# Side-chain swaps in a nanobody against an Undibacterium arsenate reductase family protein

The binder covers a largely polar surface on an arsenate reductase family protein from Undibacterium. The site comprises a helix bearing both acidic and basic side chains, the loop leading into it, and a neighbouring region around a strand and the N-terminus.

Target sequence: MTITIYHNPRCSKSRETLALAEAIASNQQRQLIVVEYLKQPLNEDELRHLWQQTGESLDAFVRTSEEEFATNNLSLADADKVFSAMAVAPKLMQRPVVVVDGRAVICRPPEKIHSLFAEAV

Starting nanobody (VHH), 120 residues: QVQLQESGGGSVQAGGSLRLSCVASGSIGRFFSADWYRQAPGKQRELVAGITSSGRTVYGDFVKGRFTISRDNAKNTVYLQMDSLKPEDTAVYYCAAIYELSSGRFKTYWGHGTQVTVSS

Here is the predicted structure of the unmutated complex.
Amino acid sequence: MTITIYHNPRCSKSRETLALAEAIASNQQRQLIVVEYLKQPLNEDELRHLWQQTGESLDAFVRTSEEEFATNNLSLADADKVFSAMAVAPKLMQRPVVVVDGRAVICRPPEKIHSLFAEAV
Amino acid sequence: QVQLQESGGGSVQAGGSLRLSCVASGSIGRFFSADWYRQAPGKQRELVAGITSSGRTVYGDFVKGRFTISRDNAKNTVYLQMDSLKPEDTAVYYCAAIYELSSGRFKTYWGHGTQVTVSS
Repeated sequence: MTITIYHNPRCSKSRETLALAEAIASNQQRQLIVVEYLKQPLNEDELRHLWQQTGESLDAFVRTSEEEFATNNLSLADADKVFSAMAVAPKLMQRPVVVVDGRAVICRPPEKIHSLFAEAV
Repeated sequence: QVQLQESGGGSVQAGGSLRLSCVASGSIGRFFSADWYRQAPGKQRELVAGITSSGRTVYGDFVKGRFTISRDNAKNTVYLQMDSLKPEDTAVYYCAAIYELSSGRFKTYWGHGTQVTVSS
């Protein structure tokens, strides 16, 4: 159905993933939506929902090496505080994230995007 | 559990307007987001518009400013105002909504669809 990518143009993995998403969208005649989340940040509820769609642990979804993680005294044990901080410091979110049909994948490496289109044979 | 019911579809001449409604009822959690999708015969379902509880909106490229999504929180109703309709807009329009349950999980619900037919 629709492919959505949470994209940072200054990230090489995000750019490579976008190119893959564009090719898949063209090949499968799917609608592609690109969200530049640094310009249009997600709020807490949107971030928690996106994280839930990944099925990943919080440490995979949060860039704990970012300065804002330390300066906000964040801990992975307090997910609500993490999402609150991420809503105002969107660089804390791991990228890129691609969503198809309610399932999301953090595409690091970019080739993980293909897991959203694999079918059991 | 939530039931979604679309209404407001029908037949209209090109250049005309329709307003679709999607009413939610049942054991409703906290509203998170709603989308309108459409599907024409032989085509894949595509996003028309979406709105979140914060009022953030998104539109499919083909909309080109002709449609507006909105929500009346008090009535648990999501609207799609469709202006300057074209024959290419002919499709079944579906409402989908996501609610956050008391568990903190998000669940998606779908309506049955309403037909929109635009005559040239």

Numbering is sequential along each chain and follows no antibody scheme. The binder's CDR1 and CDR3 loops face the helix carrying target Asp45, Glu46, Arg48, His49 and Gln52. CDR2 lies by target Ile33 and Gln40, while framework residues meet target Met1, Gln28, Gln31 and Ile33.

All structures and binding effects here are inferred by computation, not measured. Each trial makes one swap in the current lead, the best binder design up to that point.

## 1. p.Ser53Asn

Binder Ser53, in CDR2, has no steady contact with the target. Relative to the starting design, p.Ser53Asn is predicted to favor complex formation, and the variant becomes the current lead. Asn53 hydrogen-bonds to target Asn43 and Asp45. Its longer side chain, ending in an amide that can both donate and accept hydrogen bonds, probably spans a gap that serine cannot.

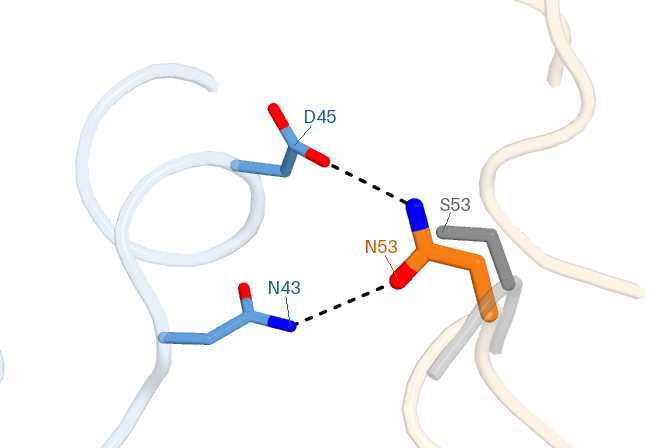
Close-up of p.Ser53Asn, with the old side chain in gray, the new one in orange, and target Asn43 and Asp45 in blue. These views use one predicted model apiece and draw its polar contacts as dashes; the text goes by what most predictions agree on, which may be fewer bonds.

## 2. p.Arg105Phe

Binder Arg105, in CDR3, only grazes target Gln52. The modelled interface after p.Arg105Phe is about as stable as before, and the current lead is kept. Phenylalanine makes the same marginal contact, suggesting that neither the charge nor the ring contributes much here.

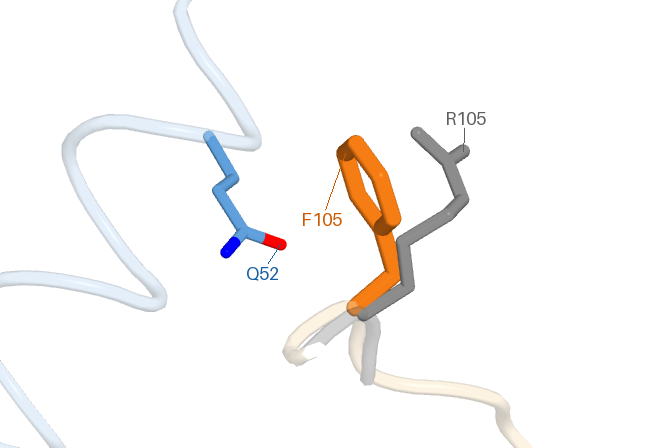
The p.Arg105Phe swap beside target Gln52.

## 3. p.Glu100Phe

Binder Glu100, in CDR3, forms a salt bridge with target Arg48 but also sits near the like charge of target Asp45. Carrying p.Glu100Phe, the nanobody is predicted to bind far worse than the current lead. It cannot be placed reliably on the target, so its contacts are unknown. Losing the salt bridge likely outweighs any relief from repulsion.

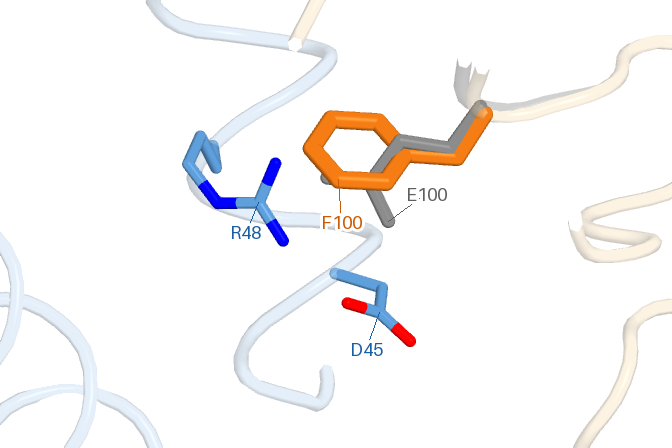
The p.Glu100Phe variant laid onto the earlier pose, with target Asp45 and Arg48.

## 4. p.Val58Ile

Binder Val58, in CDR2, rests against target Ile33, and p.Val58Ile enlarges it by one methylene group. In the prediction, this swap strongly disfavors complex formation relative to the current lead. No dependable binding geometry emerges. Crowding is possible, but the contacts do not explain so large an effect from so small a change.

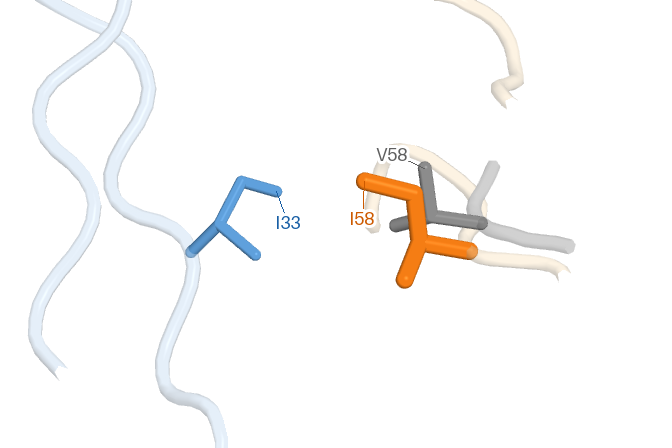
The p.Val58Ile swap beside target Ile33.

## 5. p.Phe32Tyr

Binder Phe32, in CDR1, lies against target Asp45, Glu46 and His49, and p.Phe32Tyr adds a hydroxyl to its ring. The resulting interface is expected to be far less stable than that of the current lead, and its arrangement is uncertain. The site may lack room for a longer aromatic side chain, or may bury the hydroxyl without a partner.

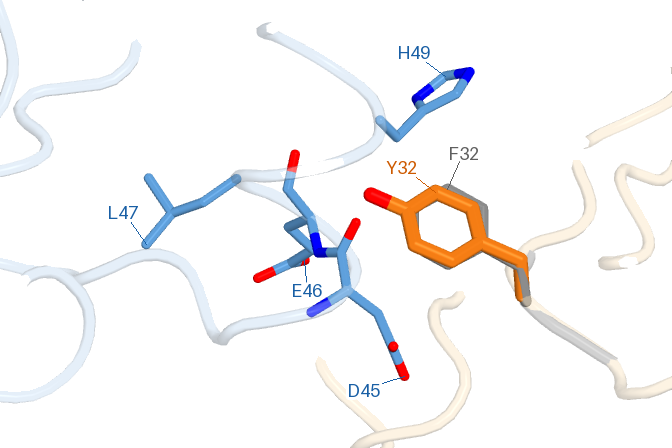
The p.Phe32Tyr variant on the earlier pose, with target Asp45, Glu46, Leu47 and His49.

## 6. p.Phe32Leu

The p.Phe32Leu swap replaces the same ring, in contact with target Asp45, Glu46 and His49, with a smaller aliphatic group. Carrying it, the nanobody is predicted to bind far better, and it becomes the current lead, with Asn53 retained.

Leu32 keeps all three contacts. Elsewhere, binder Ile98 now nestles against target His49, while binder Arg56 loses a hydrogen bond to the backbone of target Pro41. Read alongside the tyrosine result, this suggests that less bulk at position 32 lets the binder settle more snugly onto the helix.

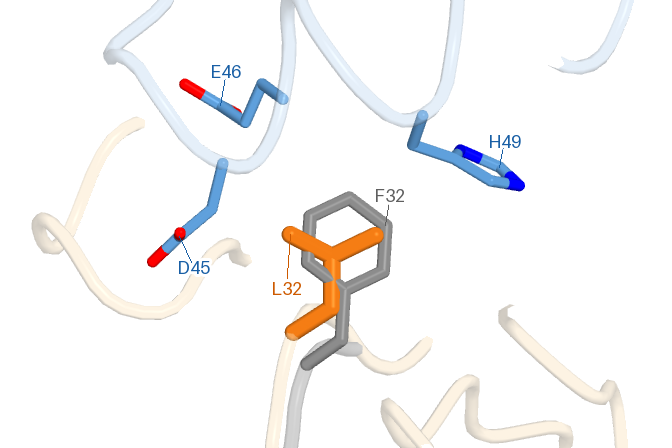
The p.Phe32Leu swap beside target Asp45, Glu46 and His49.

## 7. p.Gly104Arg

Binder Gly104, in CDR3, hydrogen-bonds through its backbone to target Gln52. Relative to the current lead, p.Gly104Arg is computed to make complex formation much less favorable. The variant's position on the target is unresolved. Arginine may disturb a loop shape that depends on glycine, and it could also bring positive charge near target Arg48.

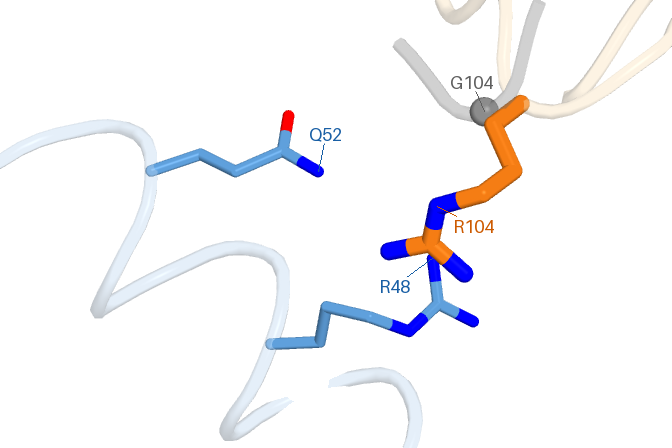
The p.Gly104Arg variant on the earlier pose, with target Arg48 and Gln52.

## 8. p.Glu100Tyr

The p.Glu100Tyr swap puts a polar aromatic group in place of the binder carboxylate that pairs with target Arg48 near Asp45. The predicted interface is far less stable than in the current lead, with no well-defined geometry. A neutral hydroxyl on a bulky ring apparently cannot stand in for the negative charge.

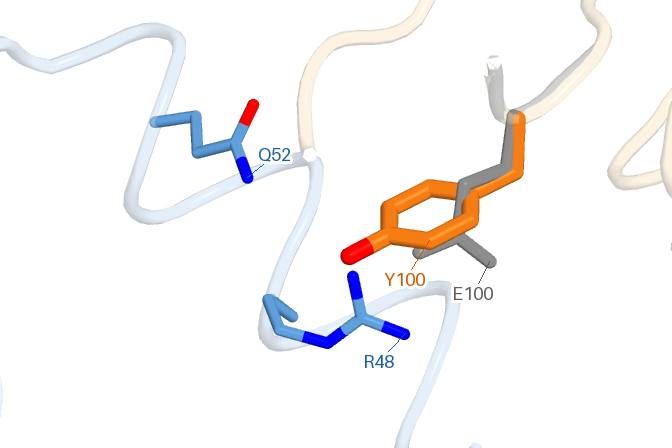
The p.Glu100Tyr variant on the earlier pose, with target Arg48 and Gln52.

## 9. p.Gly104Leu

The p.Gly104Leu swap adds an uncharged side chain where the binder backbone bonds to target Gln52. This variant is expected to bind far worse than the current lead, and its contacts cannot be assigned. Because leucine and arginine fare alike, charge alone is an unlikely cause. The loop more probably needs the small size or backbone freedom of glycine.

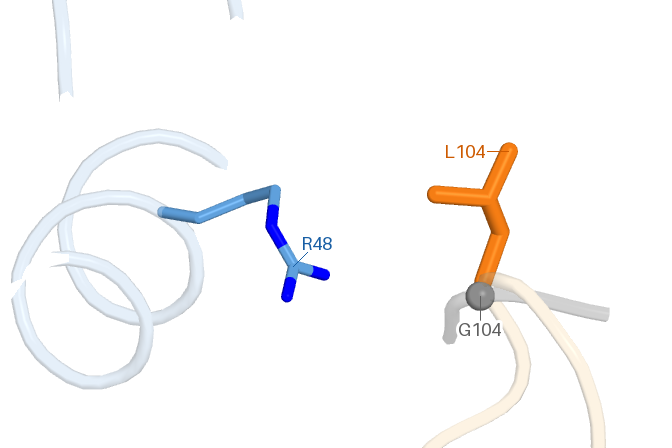
The p.Gly104Leu variant on the earlier pose, with target Arg48.

## 10. p.Phe106Glu

Binder Phe106, in CDR3, lies across target Arg48, His49 and Gln52. Relative to the current lead, p.Phe106Glu is predicted to strongly disfavor complex formation. No trustworthy model of the complex results. Glutamate could in principle pair with target Arg48, but it gives up a broad packing surface and may be repelled by target Asp45.

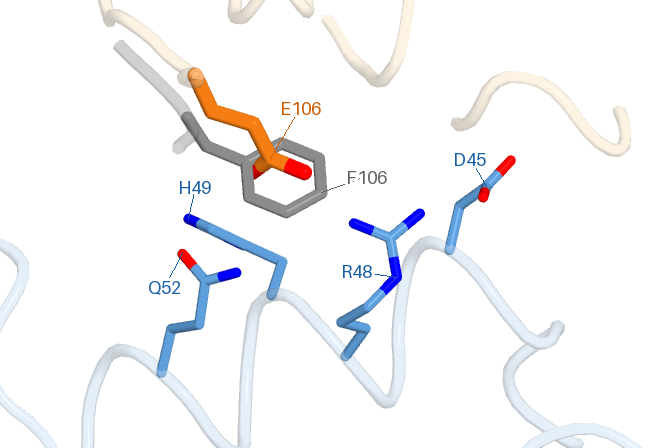
The p.Phe106Glu variant on the earlier pose, with target Asp45, Arg48, His49 and Gln52.

## 11. p.Phe106Asp

The p.Phe106Asp swap substitutes a shorter acid for the ring covering target Arg48, His49 and Gln52. The computed interface is much less stable than that of the current lead, and the binder's orientation is uncertain. As with glutamate, lost packing and the cost of stripping water from a charge are plausible causes.

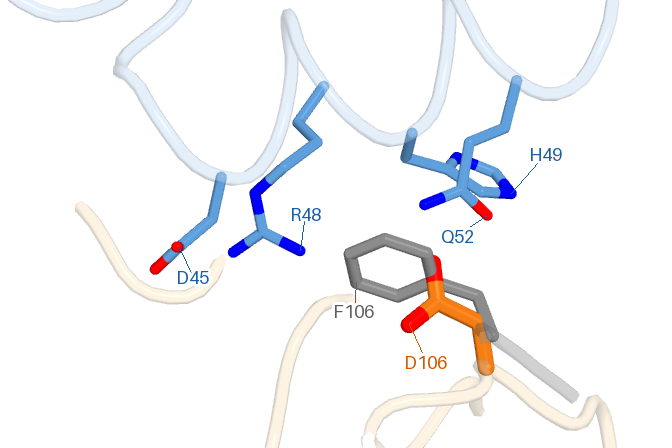
The p.Phe106Asp variant on the earlier pose, with target Asp45, Arg48, His49 and Gln52.

## 12. p.Glu100Arg

The p.Glu100Arg swap reverses the binder charge that lies near target Asp45 and pairs with target Arg48. With it, the nanobody is predicted to bind far worse than the current lead and has no reliable placement. Any attraction to target Asp45 seems insufficient. All three replacements for Glu100 remove the acidic partner of target Arg48, which points to that salt bridge as the common loss.

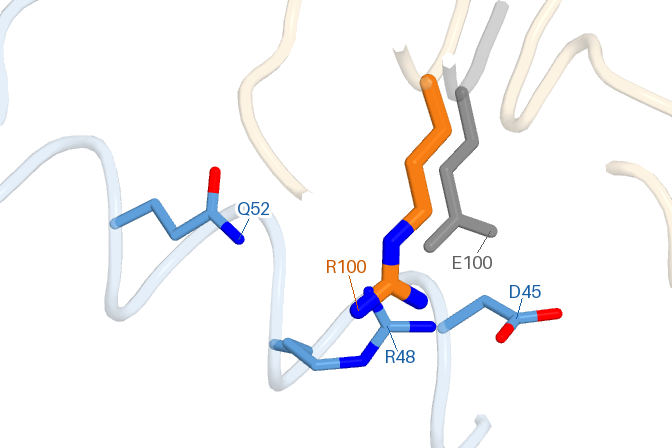
The p.Glu100Arg variant on the earlier pose, with target Asp45, Arg48 and Gln52.

## 13. p.Phe106Ile

The p.Phe106Ile swap keeps a hydrophobic residue facing target Arg48, His49 and Gln52 but removes the ring. Modelled complex formation is far less favorable than for the current lead, and the new contacts are undetermined. Hydrophobicity alone therefore appears inadequate. A flat aromatic face, well suited to lying against arginine and histidine, is probably what isoleucine and both acids lack.

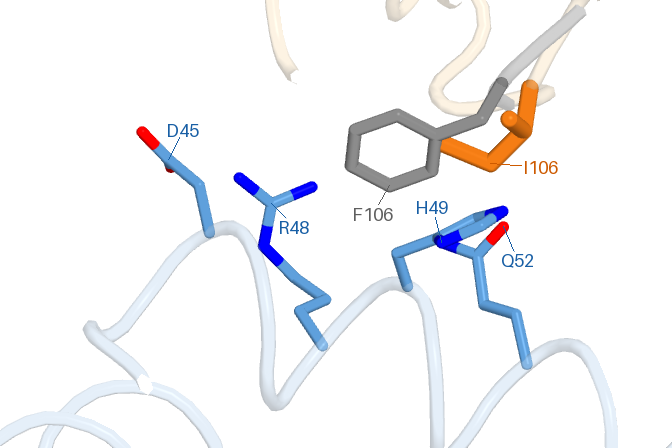
The p.Phe106Ile variant on the earlier pose, with target Asp45, Arg48, His49 and Gln52.

## 14. p.Arg105Ile

Binder Arg105 still makes only glancing contact with target Gln52. After p.Arg105Ile, the interface is predicted to be far less stable than in the current lead, with no clear bound arrangement. So slight a contact does not explain this. Beta-branched isoleucine might distort the loop between binder Gly104 and Phe106, whereas phenylalanine, tolerated in an earlier lead, has no such branch.

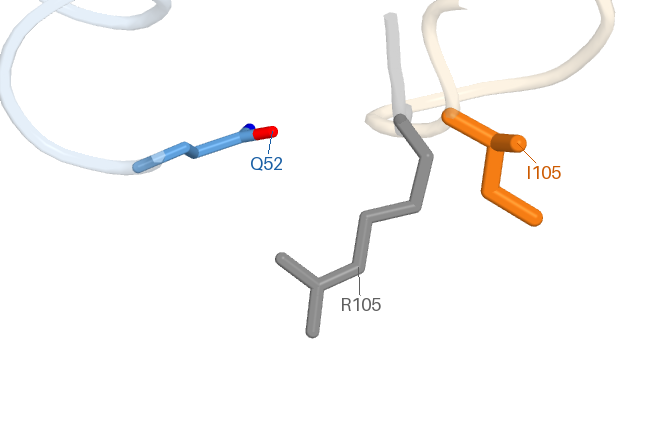
The p.Arg105Ile variant on the earlier pose, with target Gln52.

## 15. p.Arg56Tyr

In the current lead, binder Arg56 of CDR2 forms a salt bridge with target Glu46. Carrying p.Arg56Tyr, the nanobody is expected to bind far worse. Its contacts cannot be established, but tyrosine lacks the charge for that pairing, and its rigid ring may fit poorly beside the target loop.

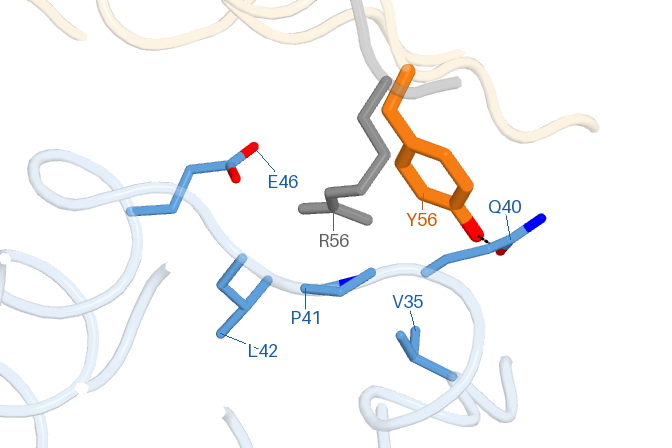
The p.Arg56Tyr swap beside target Val35, Gln40, Pro41, Leu42 and Glu46.

## 16. p.Arg56Glu

The p.Arg56Glu swap turns the binder's salt-bridge partner for target Glu46 into an acid. Relative to the current lead, it is computed to disfavor complex formation sharply, leaving the binding mode unresolved. An attraction has probably become a repulsion between two carboxylates.

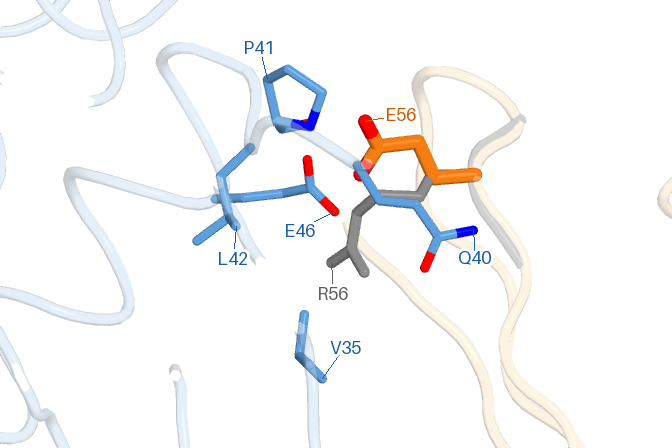
The p.Arg56Glu variant on the earlier pose, with target Val35, Gln40, Pro41, Leu42 and Glu46.

## 17. p.Arg56Leu

The p.Arg56Leu swap exchanges the arginine paired with target Glu46 for a shorter, nonpolar residue. The predicted interface is less stable than that of the current lead, though the drop is smaller than with tyrosine or glutamate. Leu56 merely brushes target Gln40 and Pro41. It likely forfeits the salt bridge without adding the burden of a ring or a repelling charge.

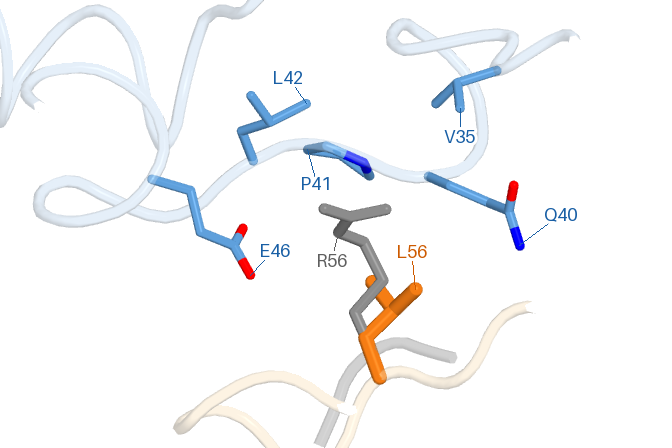
The p.Arg56Leu swap beside target Val35, Gln40, Pro41, Leu42 and Glu46.

## The final design and what the target favors

The best design overall carries p.Ser53Asn and p.Phe32Leu. It is predicted to bind far better than the starting nanobody, and its interface is modelled with confidence.

Final sequence: QVQLQESGGGSVQAGGSLRLSCVASGSIGRFLSADWYRQAPGKQRELVAGITNSGRTVYGDFVKGRFTISRDNAKNTVYLQMDSLKPEDTAVYYCAAIYELSSGRFKTYWGHGTQVTVSS

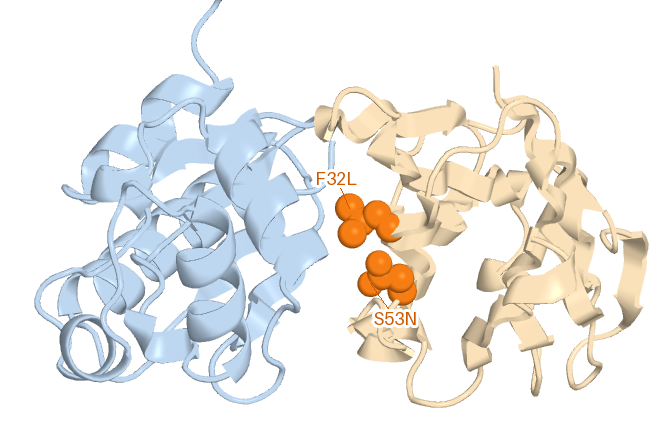
The whole final complex, with the target in pale blue, the binder in pale orange, and the changed side chains Leu32 and Asn53 as orange spheres.

The predictions favor a binder that fits closely against the target helix. At binder position 32, leucine is preferred to an aromatic ring against target Asp45, Glu46 and His49. Position 106 has the opposite preference, with phenylalanine favored over isoleucine or an acid against target Arg48, His49 and Gln52.

Around this packing, the models favor matched polar partners: binder Glu100 for target Arg48, binder Arg56 for target Glu46, and binder Asn53 for target Asn43 and Asp45. Glycine is preferred at binder position 104, where the backbone bonds to target Gln52. The salt bridge from binder Arg30 to target Asp45 and the framework contacts also appear in the final model, but no trial tests them.

In the binder, the predictions argue against removing or reversing the charges at positions 56 and 100, enlarging residue 32, adding a side chain at 104, or giving up the ring at 106. They also disfavor isoleucine at 58 and 105, although the first swap looks conservative and the second position hardly meets the target.